Reading a DinB minibinder, replacement by replacement

The target is damage-inducible protein DinB from Actinomycetes, and the binder is a 68-residue minibinder. Every structure and every verdict below is a model's prediction; nothing here has been measured, and whether any of these designs binds is unknown.

Target sequence: MTQHPSQPDPVTTELLGWIQQATDRICRSTDGLTEAQVRTPAARSGWSIAGLVGHVHDSTWFWLHHVIAGNPMQFGEDDGWDNDPALPFPELVARLRDDTARGCAAVAALASTDAPGWWPEGAWGGYRQDTVLGVLVHLLNDNAAHTGHLDLAREAIDGGVWDYGIDGVRLPD
Starting design: SKVEVGDVRELTVLGRKYEMTVISVDEEKGKVKAELRRGDRVIKITVADYKPSYSLTAIVKKQLSFLQ

Modelled complex:
Amino acid sequence: MTQHPSQPDPVTTELLGWIQQATDRICRSTDGLTEAQVRTPAARSGWSIAGLVGHVHDSTWFWLHHVIAGNPMQFGEDDGWDNDPALPFPELVARLRDDTARGCAAVAALASTDAPGWWPEGAWGGYRQDTVLGVLVHLLNDNAAHTGHLDLAREAIDGGVWDYGIDGVRLPD
Amino acid sequence: SKVEVGDVRELTVLGRKYEMTVISVDEEKGKVKAELRRGDRVIKITVADYKPSYSLTAIVKKQLSFLQ
Repeated sequence: MTQHPSQPDPVTTELLGWIQQATDRICRSTDGLTEAQVRTPAARSGWSIAGLVGHVHDSTWFWLHHVIAGNPMQFGEDDGWDNDPALPFPELVARLRDDTARGCAAVAALASTDAPGWWPEGAWGGYRQDTVLGVLVHLLNDNAAHTGHLDLAREAIDGGVWDYGIDGVRLPD
Repeated sequence: SKVEVGDVRELTVLGRKYEMTVISVDEEKGKVKAELRRGDRVIKITVADYKPSYSLTAIVKKQLSFLQ
């Protein structure tokens, strides 16, 4: 009898699909914005769209590559919210797309009930996720909220709104 | 910077101000334990592999950012 390769866990596959969709939505929500617009403070707390995209990249890469895939990380000294980054904005967007795709590919074969490959013990006190499922849900929840933050920031800049009918930003007439 | 038990720092994460107090320092292992306080809420954290050339405030902000 020939053994078949194990099949991907459909829970893992589903959550990774939504994470990839959130990245795609976030990236496409910035279409057509200028370098100045993406560095303008979007809220009284001072974050910019560029800072948000950089943060989403760093968070997505951290949870997929370091935590789930088991590549220990030494935390850096920046908080990942560089609101006026030196990199051109298209490069920030490309990096987010590329590292989301790479991070998802690296963990696609894991069962949702598997333990994450690494955890930064004590970094958040007693908060800990014990499974791939828990980490993916955490990441998706955060990125979904950031999609909402970006939608409001976009509308404040140029009146653009996400239009589900075209799967993209619709500018006002 | 060097940190000592009892040191207090302010940090702001997404518009929320926390008071951070250093609770313990293990210089041999580079482990710093601290408490973050905002009103009645206290969060205990550990920073691993800390070196005096680093900013404790910056590292803690980075750690907290991954919960957002």

How does the starting design sit? Its one helix carries much of the modelled interface. Phe66 lies in a pocket lined by the target's Phe62, Trp63 and Phe75, Leu67 rests on Trp124 and Tyr127, and Lys61 and Lys62 face acidic residues including Asp58, Asp78 and Asp79. Beside the helix, binder strand 4 pairs with the target's loop at Gly122 and Gly125. Each round makes replacements in the current lead, which changes only when a variant beats it.

Round 1. Q: What happens with p.Asp49Glu + p.Lys62Gln? Loop residue Asp49 packs on the target's Gln74. Helix residue Lys62 makes salt bridges with Asp58 and Asp78 and also packs on Asp79. A: The variant is expected to be a much weaker binder, so the start remains the lead. Glu49 hardly reaches Gln74, while Gln62 shifts to Phe75 and the backbone of Gly76. A likely reason is that neutral glutamine cannot replace lysine's charge pairing with the aspartates.

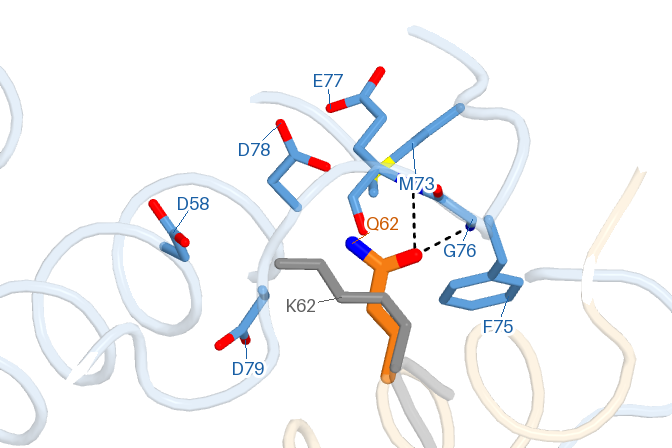
Close-up of p.Lys62Gln, old side chain gray, new one orange and target residues blue, including Asp58, Asp78 and Asp79. Each close-up shows one of several predicted models, with close polar atoms joined by dashes; the text follows the consensus of the predictions, so the two can differ.

Round 2. Q: How does p.Lys44Ile + p.Gln63Glu fare? Lys44, in strand 4, pairs backbone to backbone with Gly125. Gln63, in the helix, packs on Phe75 and Ala123, and its side chain hydrogen-bonds to Ala123's backbone. A: Computed binding goes down sharply, and the lead stands. The model no longer places the complex with confidence, so there are no new contacts to read. Glutamate's negative charge may sit poorly beside apolar Phe75 and Ala123.

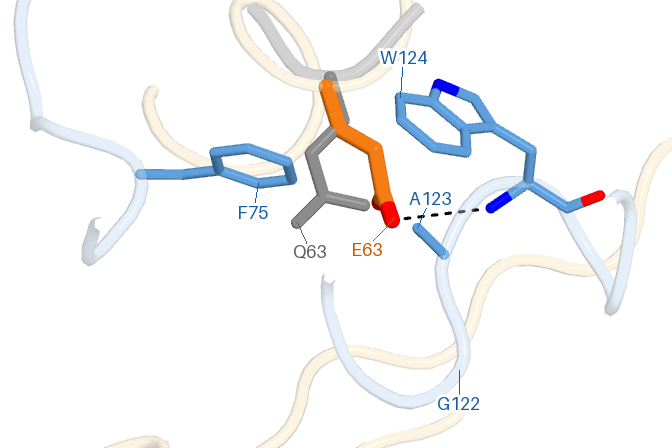
Close-up of p.Gln63Glu with the target's Phe75, Gly122, Ala123 and Trp124.

Round 3. Q: And p.Leu14Phe + p.Ala58Asn + p.Leu67Lys? Leu14, in a loop, packs on Trp81; Ala58, early in the helix, on Glu77; Leu67, near the helix end, on Trp124 and Tyr127. A: By the model, this triple is far less likely to bind, and the lead is unchanged. Its pose is too uncertain to interpret. One plausible cost is putting a charged lysine where an apolar leucine met two aromatic rings.

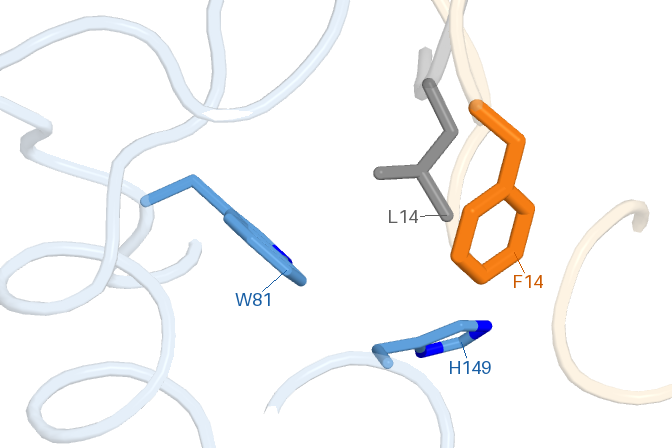
Close-up of p.Leu14Phe with the target's Trp81 and His149.

Round 4. Q: What does p.Thr46Leu + p.Ala58Tyr do? Thr46, in strand 4, pairs with and packs on Gly122, while Ala58 packs on Glu77. A: It underperforms in silico by a wide margin, leaving the lead in place. Again the model offers no placement worth trusting. Leucine and tyrosine are both bulkier than what they replace, which may crowd the interface, though the two effects cannot be separated.

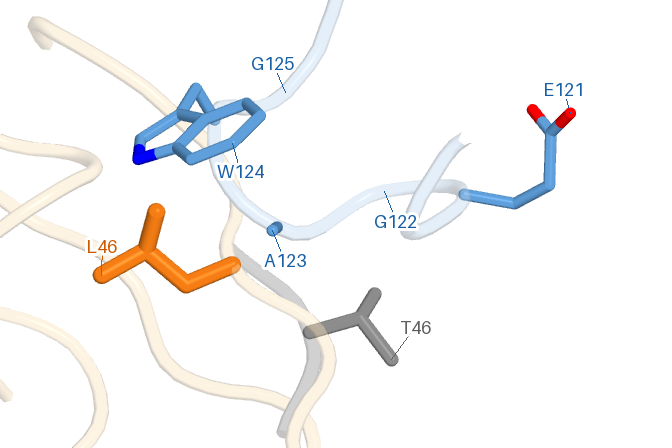
Close-up of p.Thr46Leu, laid onto the earlier design's pose, with target residues Glu121 to Gly125.

Round 5. Q: Can the lead take p.Lys44Gly + p.Ile59Thr? Lys44 still pairs with Gly125, and Ile59, in the helix, only grazes Phe75, Gly76 and Glu77. A: The variant is expected to be a weaker binder and is not carried forward. Thr59 packs on Phe75 and Gly76 and bonds to Gly76's backbone, yet Gly44 loses its partner, strand 4 pairs differently, and Gln63 drops its bond to Ala123. Glycine's flexibility may loosen the strand.

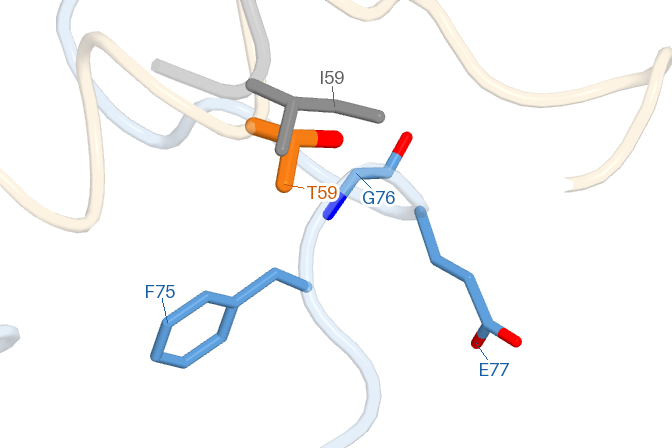
Close-up of p.Ile59Thr with the target's Phe75, Gly76 and Glu77.

Round 6. Q: Next comes p.Ala58Arg + p.Gln63Met. Ala58 packs on Glu77; Gln63 packs on Phe75 and Ala123, with a side-chain bond to Ala123 and a backbone bond to Trp124. What follows? A: The pair outperforms the lead in silico and replaces it. Met63 gives up the side-chain bond but keeps the packing and the backbone bond. Arg58 only brushes Asp79 and Gly80, and Tyr54 now packs on Gly76. Methionine's flexible, apolar chain probably suits Phe75 and Ala123, although arginine may contribute too.

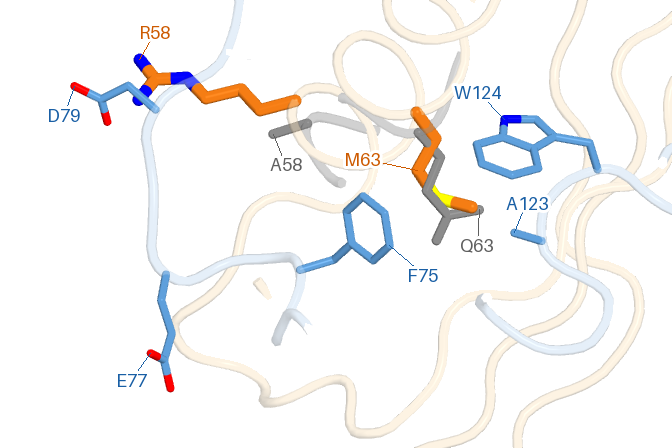
Close-up of p.Ala58Arg and p.Gln63Met with the target's Phe75, Glu77, Asp79, Ala123 and Trp124.

Round 7. Q: With Arg58 and Met63 in place, what about p.Ile59Val + p.Phe66Val? Ile59 packs on Phe75 and Gly76. Phe66 packs on Asp58, Ser59, Phe62, Trp63, Met73 and Phe75. A: Computed binding falls a long way, and the lead holds. No reliable pose emerges. Valine is smaller than either original and has no ring, so it probably fills the aromatic pocket at position 66 poorly.

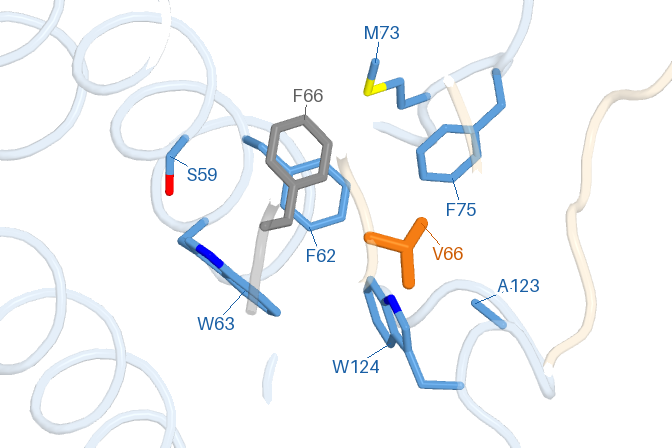
Close-up of p.Phe66Val, laid onto the earlier design's pose, with target residues including Phe62, Trp63 and Phe75.

Round 8. Q: How about p.Ile59Val + p.Met63Pro + p.Phe66His, with Ile59 and Met63 both on Phe75, Met63 also on Ala123, and Phe66 in its pocket? A: The model makes this variant far less likely to bind, so the lead stays. The binding pose is again unresolved. Proline is a poor fit inside a helix and may disturb the segment that carries all three positions.

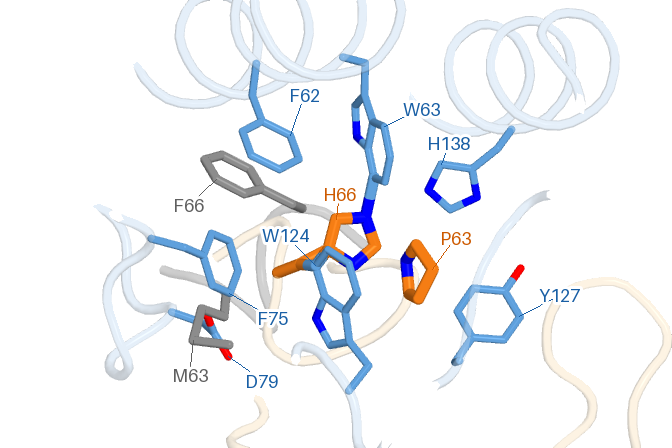
Close-up of p.Met63Pro and p.Phe66His with target residues including Phe62, Trp63, Phe75 and His138.

Round 9. Q: What of p.Arg9Glu + p.Leu36Ala + p.Gln68Phe? Arg9 and Leu36, in strands 1 and 3, have no steady contact with the target. Gln68, at the chain's end, uses its backbone to bond with His55 and Asp142. A: This triple is expected to be a stronger binder and becomes the lead. Phe68 now bonds through its backbone to His146, Leu14 packs on His55, and Lys62 no longer packs on Asp58. These modest shifts do not explain the gain.

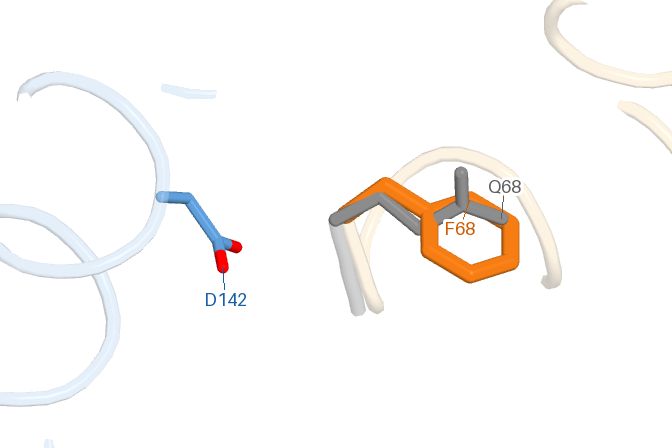
Close-up of p.Gln68Phe with the target's Asp142.

Round 10. Q: Does p.Ala48Gly + p.Phe66Tyr change much? Ala48, in a loop, barely meets Gln74 and Glu121; Phe66 sits among Asp58, Ser59, Phe62, Trp63, Phe75 and Trp124. A: Computed binding stays about level, so the lead is kept. Tyr66 retains those contacts and adds Trp81, and Gly48's backbone bonds to Gln74, but the salt bridge from Lys31 to Glu121 is lost. Tyrosine probably serves because it keeps the aromatic ring.

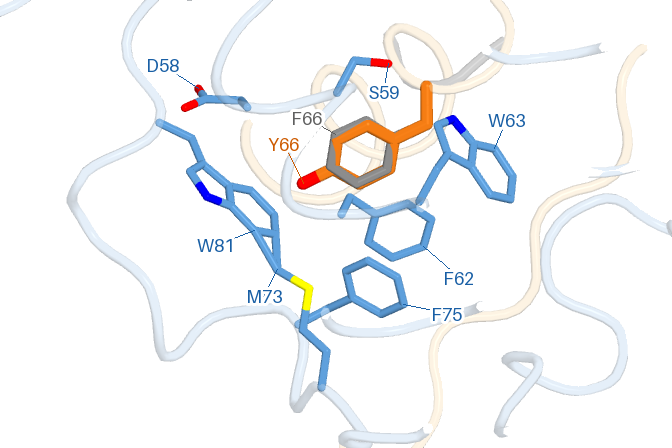
Close-up of p.Phe66Tyr with target residues including Phe62, Trp63, Phe75 and Trp81.

Round 11. Q: And p.Glu27Lys + p.Asp49Asn? Glu27, in a loop, has no steady contact with the target, while Asp49 bonds to Gln74 through its backbone. A: The double replacement outperforms the lead in silico and takes its place. Asn49 now reaches Gln74 with its side chain, and the backbone of Ala48 bonds there too. Both replacements remove negative charge, which may help against a target surface rich in acids.

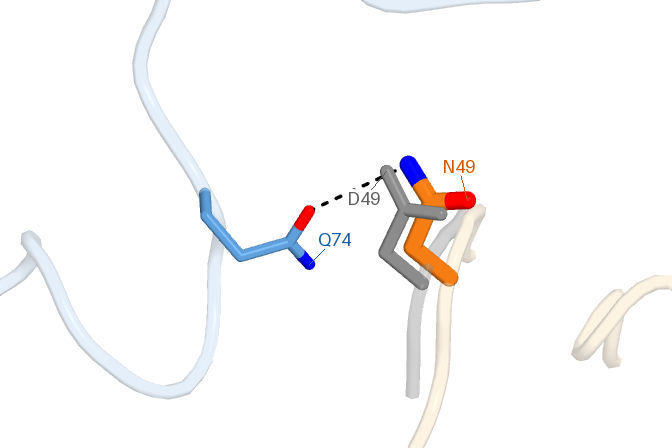
Close-up of p.Asp49Asn with the target's Gln74.

Round 12. Q: Consider p.Lys33Glu + p.Tyr54Met. Lys33, in strand 3, has no steady contact with the target; Tyr54, in a loop, packs on Gly76 and Glu77 and hydrogen-bonds to Glu77. A: By the model, the variant is less likely to bind, and the lead remains. Met54 touches only Gly76, and the salt bridge between Lys51 and Glu77 disappears. Methionine lacks the hydroxyl that tyrosine can offer to Glu77, a likely part of the loss.

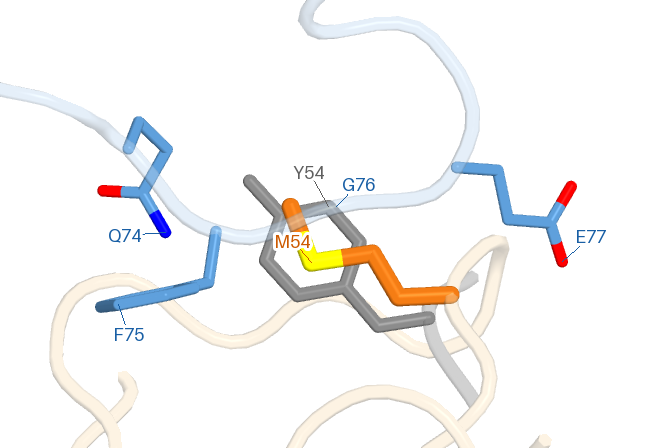
Close-up of p.Tyr54Met with the target's Gln74, Phe75, Gly76 and Glu77.

Round 13. Q: What becomes of p.Ile45Val + p.Met63Tyr? Ile45, in strand 4, lightly touches Ala123 and Trp124, and Met63 packs on Phe75 and Ala123. A: It underperforms in silico by a large margin; the lead is unchanged. Tyr63 actually gains packing on Trp124, but Lys44 loses its pairing with Gly125, and Ala48 and Asn49 both release Gln74. Tyrosine's rigid bulk may push the neighbouring strand and loop out of place.

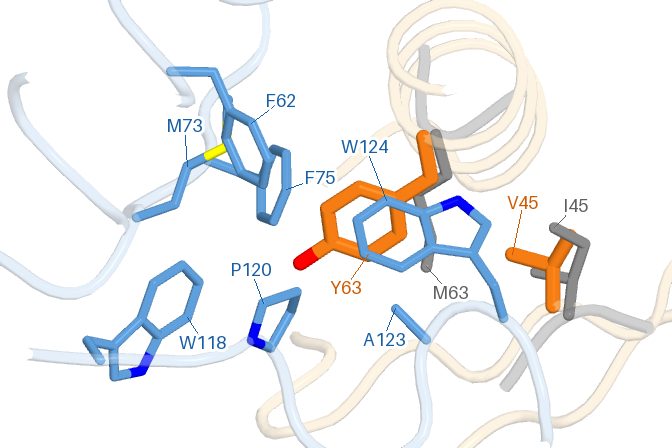
Close-up of p.Ile45Val and p.Met63Tyr with target residues including Phe75, Ala123 and Trp124.

Round 14. Q: Is p.Thr46Asn + p.Tyr54Thr tolerated? Thr46 bonds to and packs on Gly122 and pairs with Ala123, and Tyr54 holds Gly76 and Glu77. A: The variant is expected to be a weaker binder, so the lead stands. Asn46 keeps Gly122 but loses the pairing with Ala123, Thr54 scarcely meets Gly76, and the bonds to Gln74 go. Threonine is probably too short to cover tyrosine's ground.

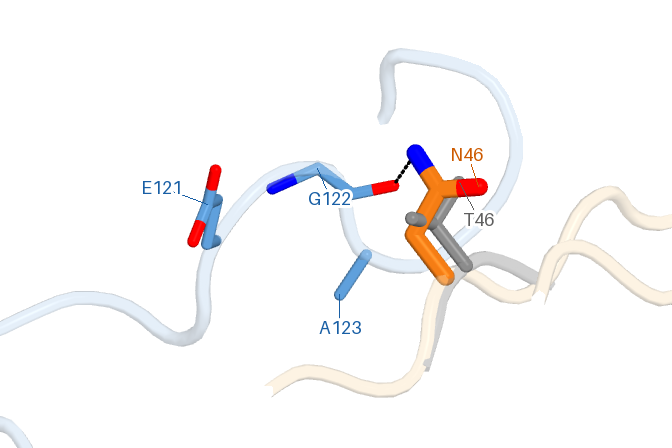
Close-up of p.Thr46Asn with the target's Glu121, Gly122 and Ala123.

Round 15. Q: Now p.Ile45Val + p.Leu67Arg, where Ile45 lightly touches Ala123 and Trp124 and Leu67 packs on Trp124 and Tyr127? A: Computed binding drops steeply, and the lead is retained. Arg67 still packs on the same two rings, but the salt bridge from Lys31 to Glu121 is gone, along with Thr46's packing on Gly122. A charged group in an apolar contact likely carries a cost that the contacts alone do not show.

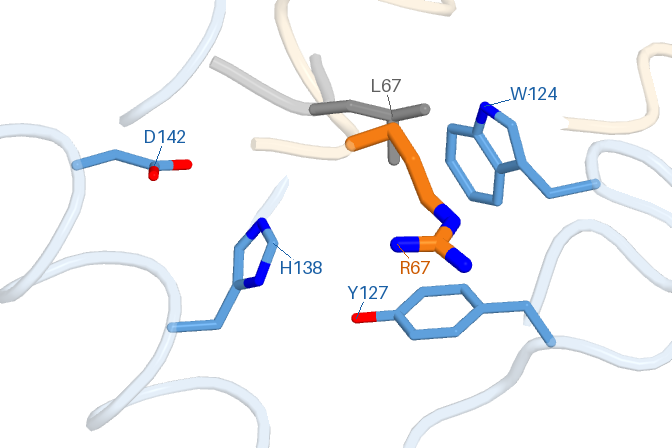
Close-up of p.Leu67Arg with the target's Trp124, Tyr127, His138 and Asp142.

Round 16. Q: Finally, what does p.Ala48Arg + p.Ile59Met do? Ala48 bonds to Gln74 through its backbone, and Ile59 packs on Phe75 and Gly76. A: The model rates it far less likely to bind, and the lead is not replaced. Arg48 bonds to Glu121's backbone, but Lys31's salt bridge to Glu121 and Asn49's bond to Gln74 are lost, and Met59 keeps only Phe75. Arginine's size may disrupt this tight loop.

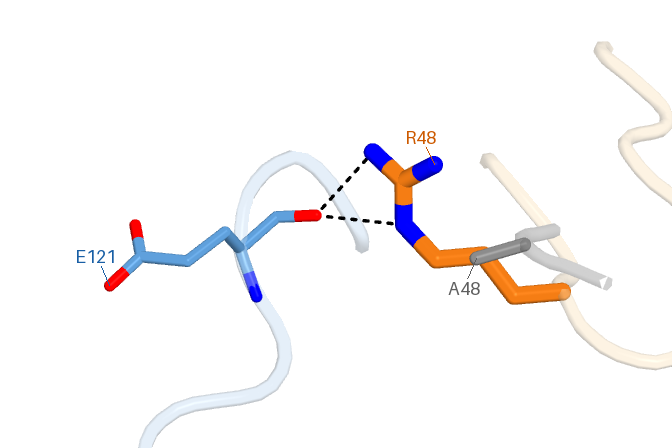
Close-up of p.Ala48Arg with the target's Glu121.

The overall best is therefore the lead from round 11, predicted to be far stronger than the start. It carries p.Arg9Glu, p.Glu27Lys, p.Leu36Ala, p.Asp49Asn, p.Ala58Arg, p.Gln63Met and p.Gln68Phe.

Final design: SKVEVGDVEELTVLGRKYEMTVISVDKEKGKVKAEARRGDRVIKITVANYKPSYSLTRIVKKMLSFLF

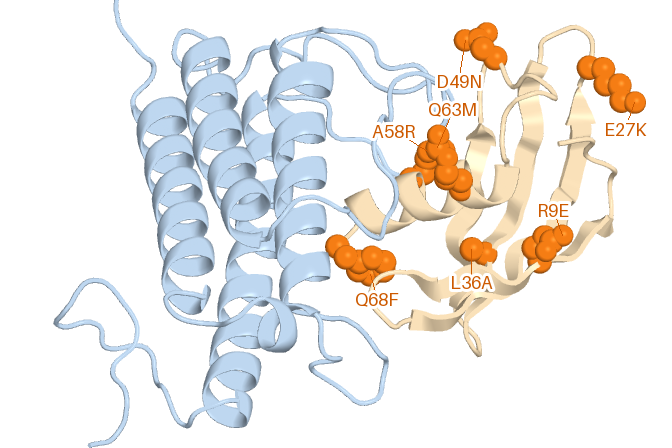
The whole final complex, target pale blue and binder pale orange, with side chains that differ from the start as orange spheres.

What does this target want from a binder? Every round changed several residues at once, so these lessons are what the predictions favor, not proof about single positions. The helix matters most. Position 66 wants a phenyl-type ring for the pocket around Phe62, Trp63 and Phe75: phenylalanine and tyrosine serve, while variants with valine or histidine fall far behind. Position 67 favors apolar leucine against Trp124 and Tyr127, not lysine or arginine. Position 63 favors flexible methionine; variants with glutamate, proline or tyrosine do badly. Position 59 is best left as isoleucine. Basic residues suit the acidic rim, with Lys62 meeting Asp58 and Arg58 meeting Asp82 in the final model. Along the edge, keep Thr46 and Lys44 so the strand can pair with the target's loop, Tyr54 for Gly76 and Glu77, a small residue at 48, and asparagine at 49 for Gln74. Avoid charge against the aromatic patch, and bulk where the strand and loop fit closely.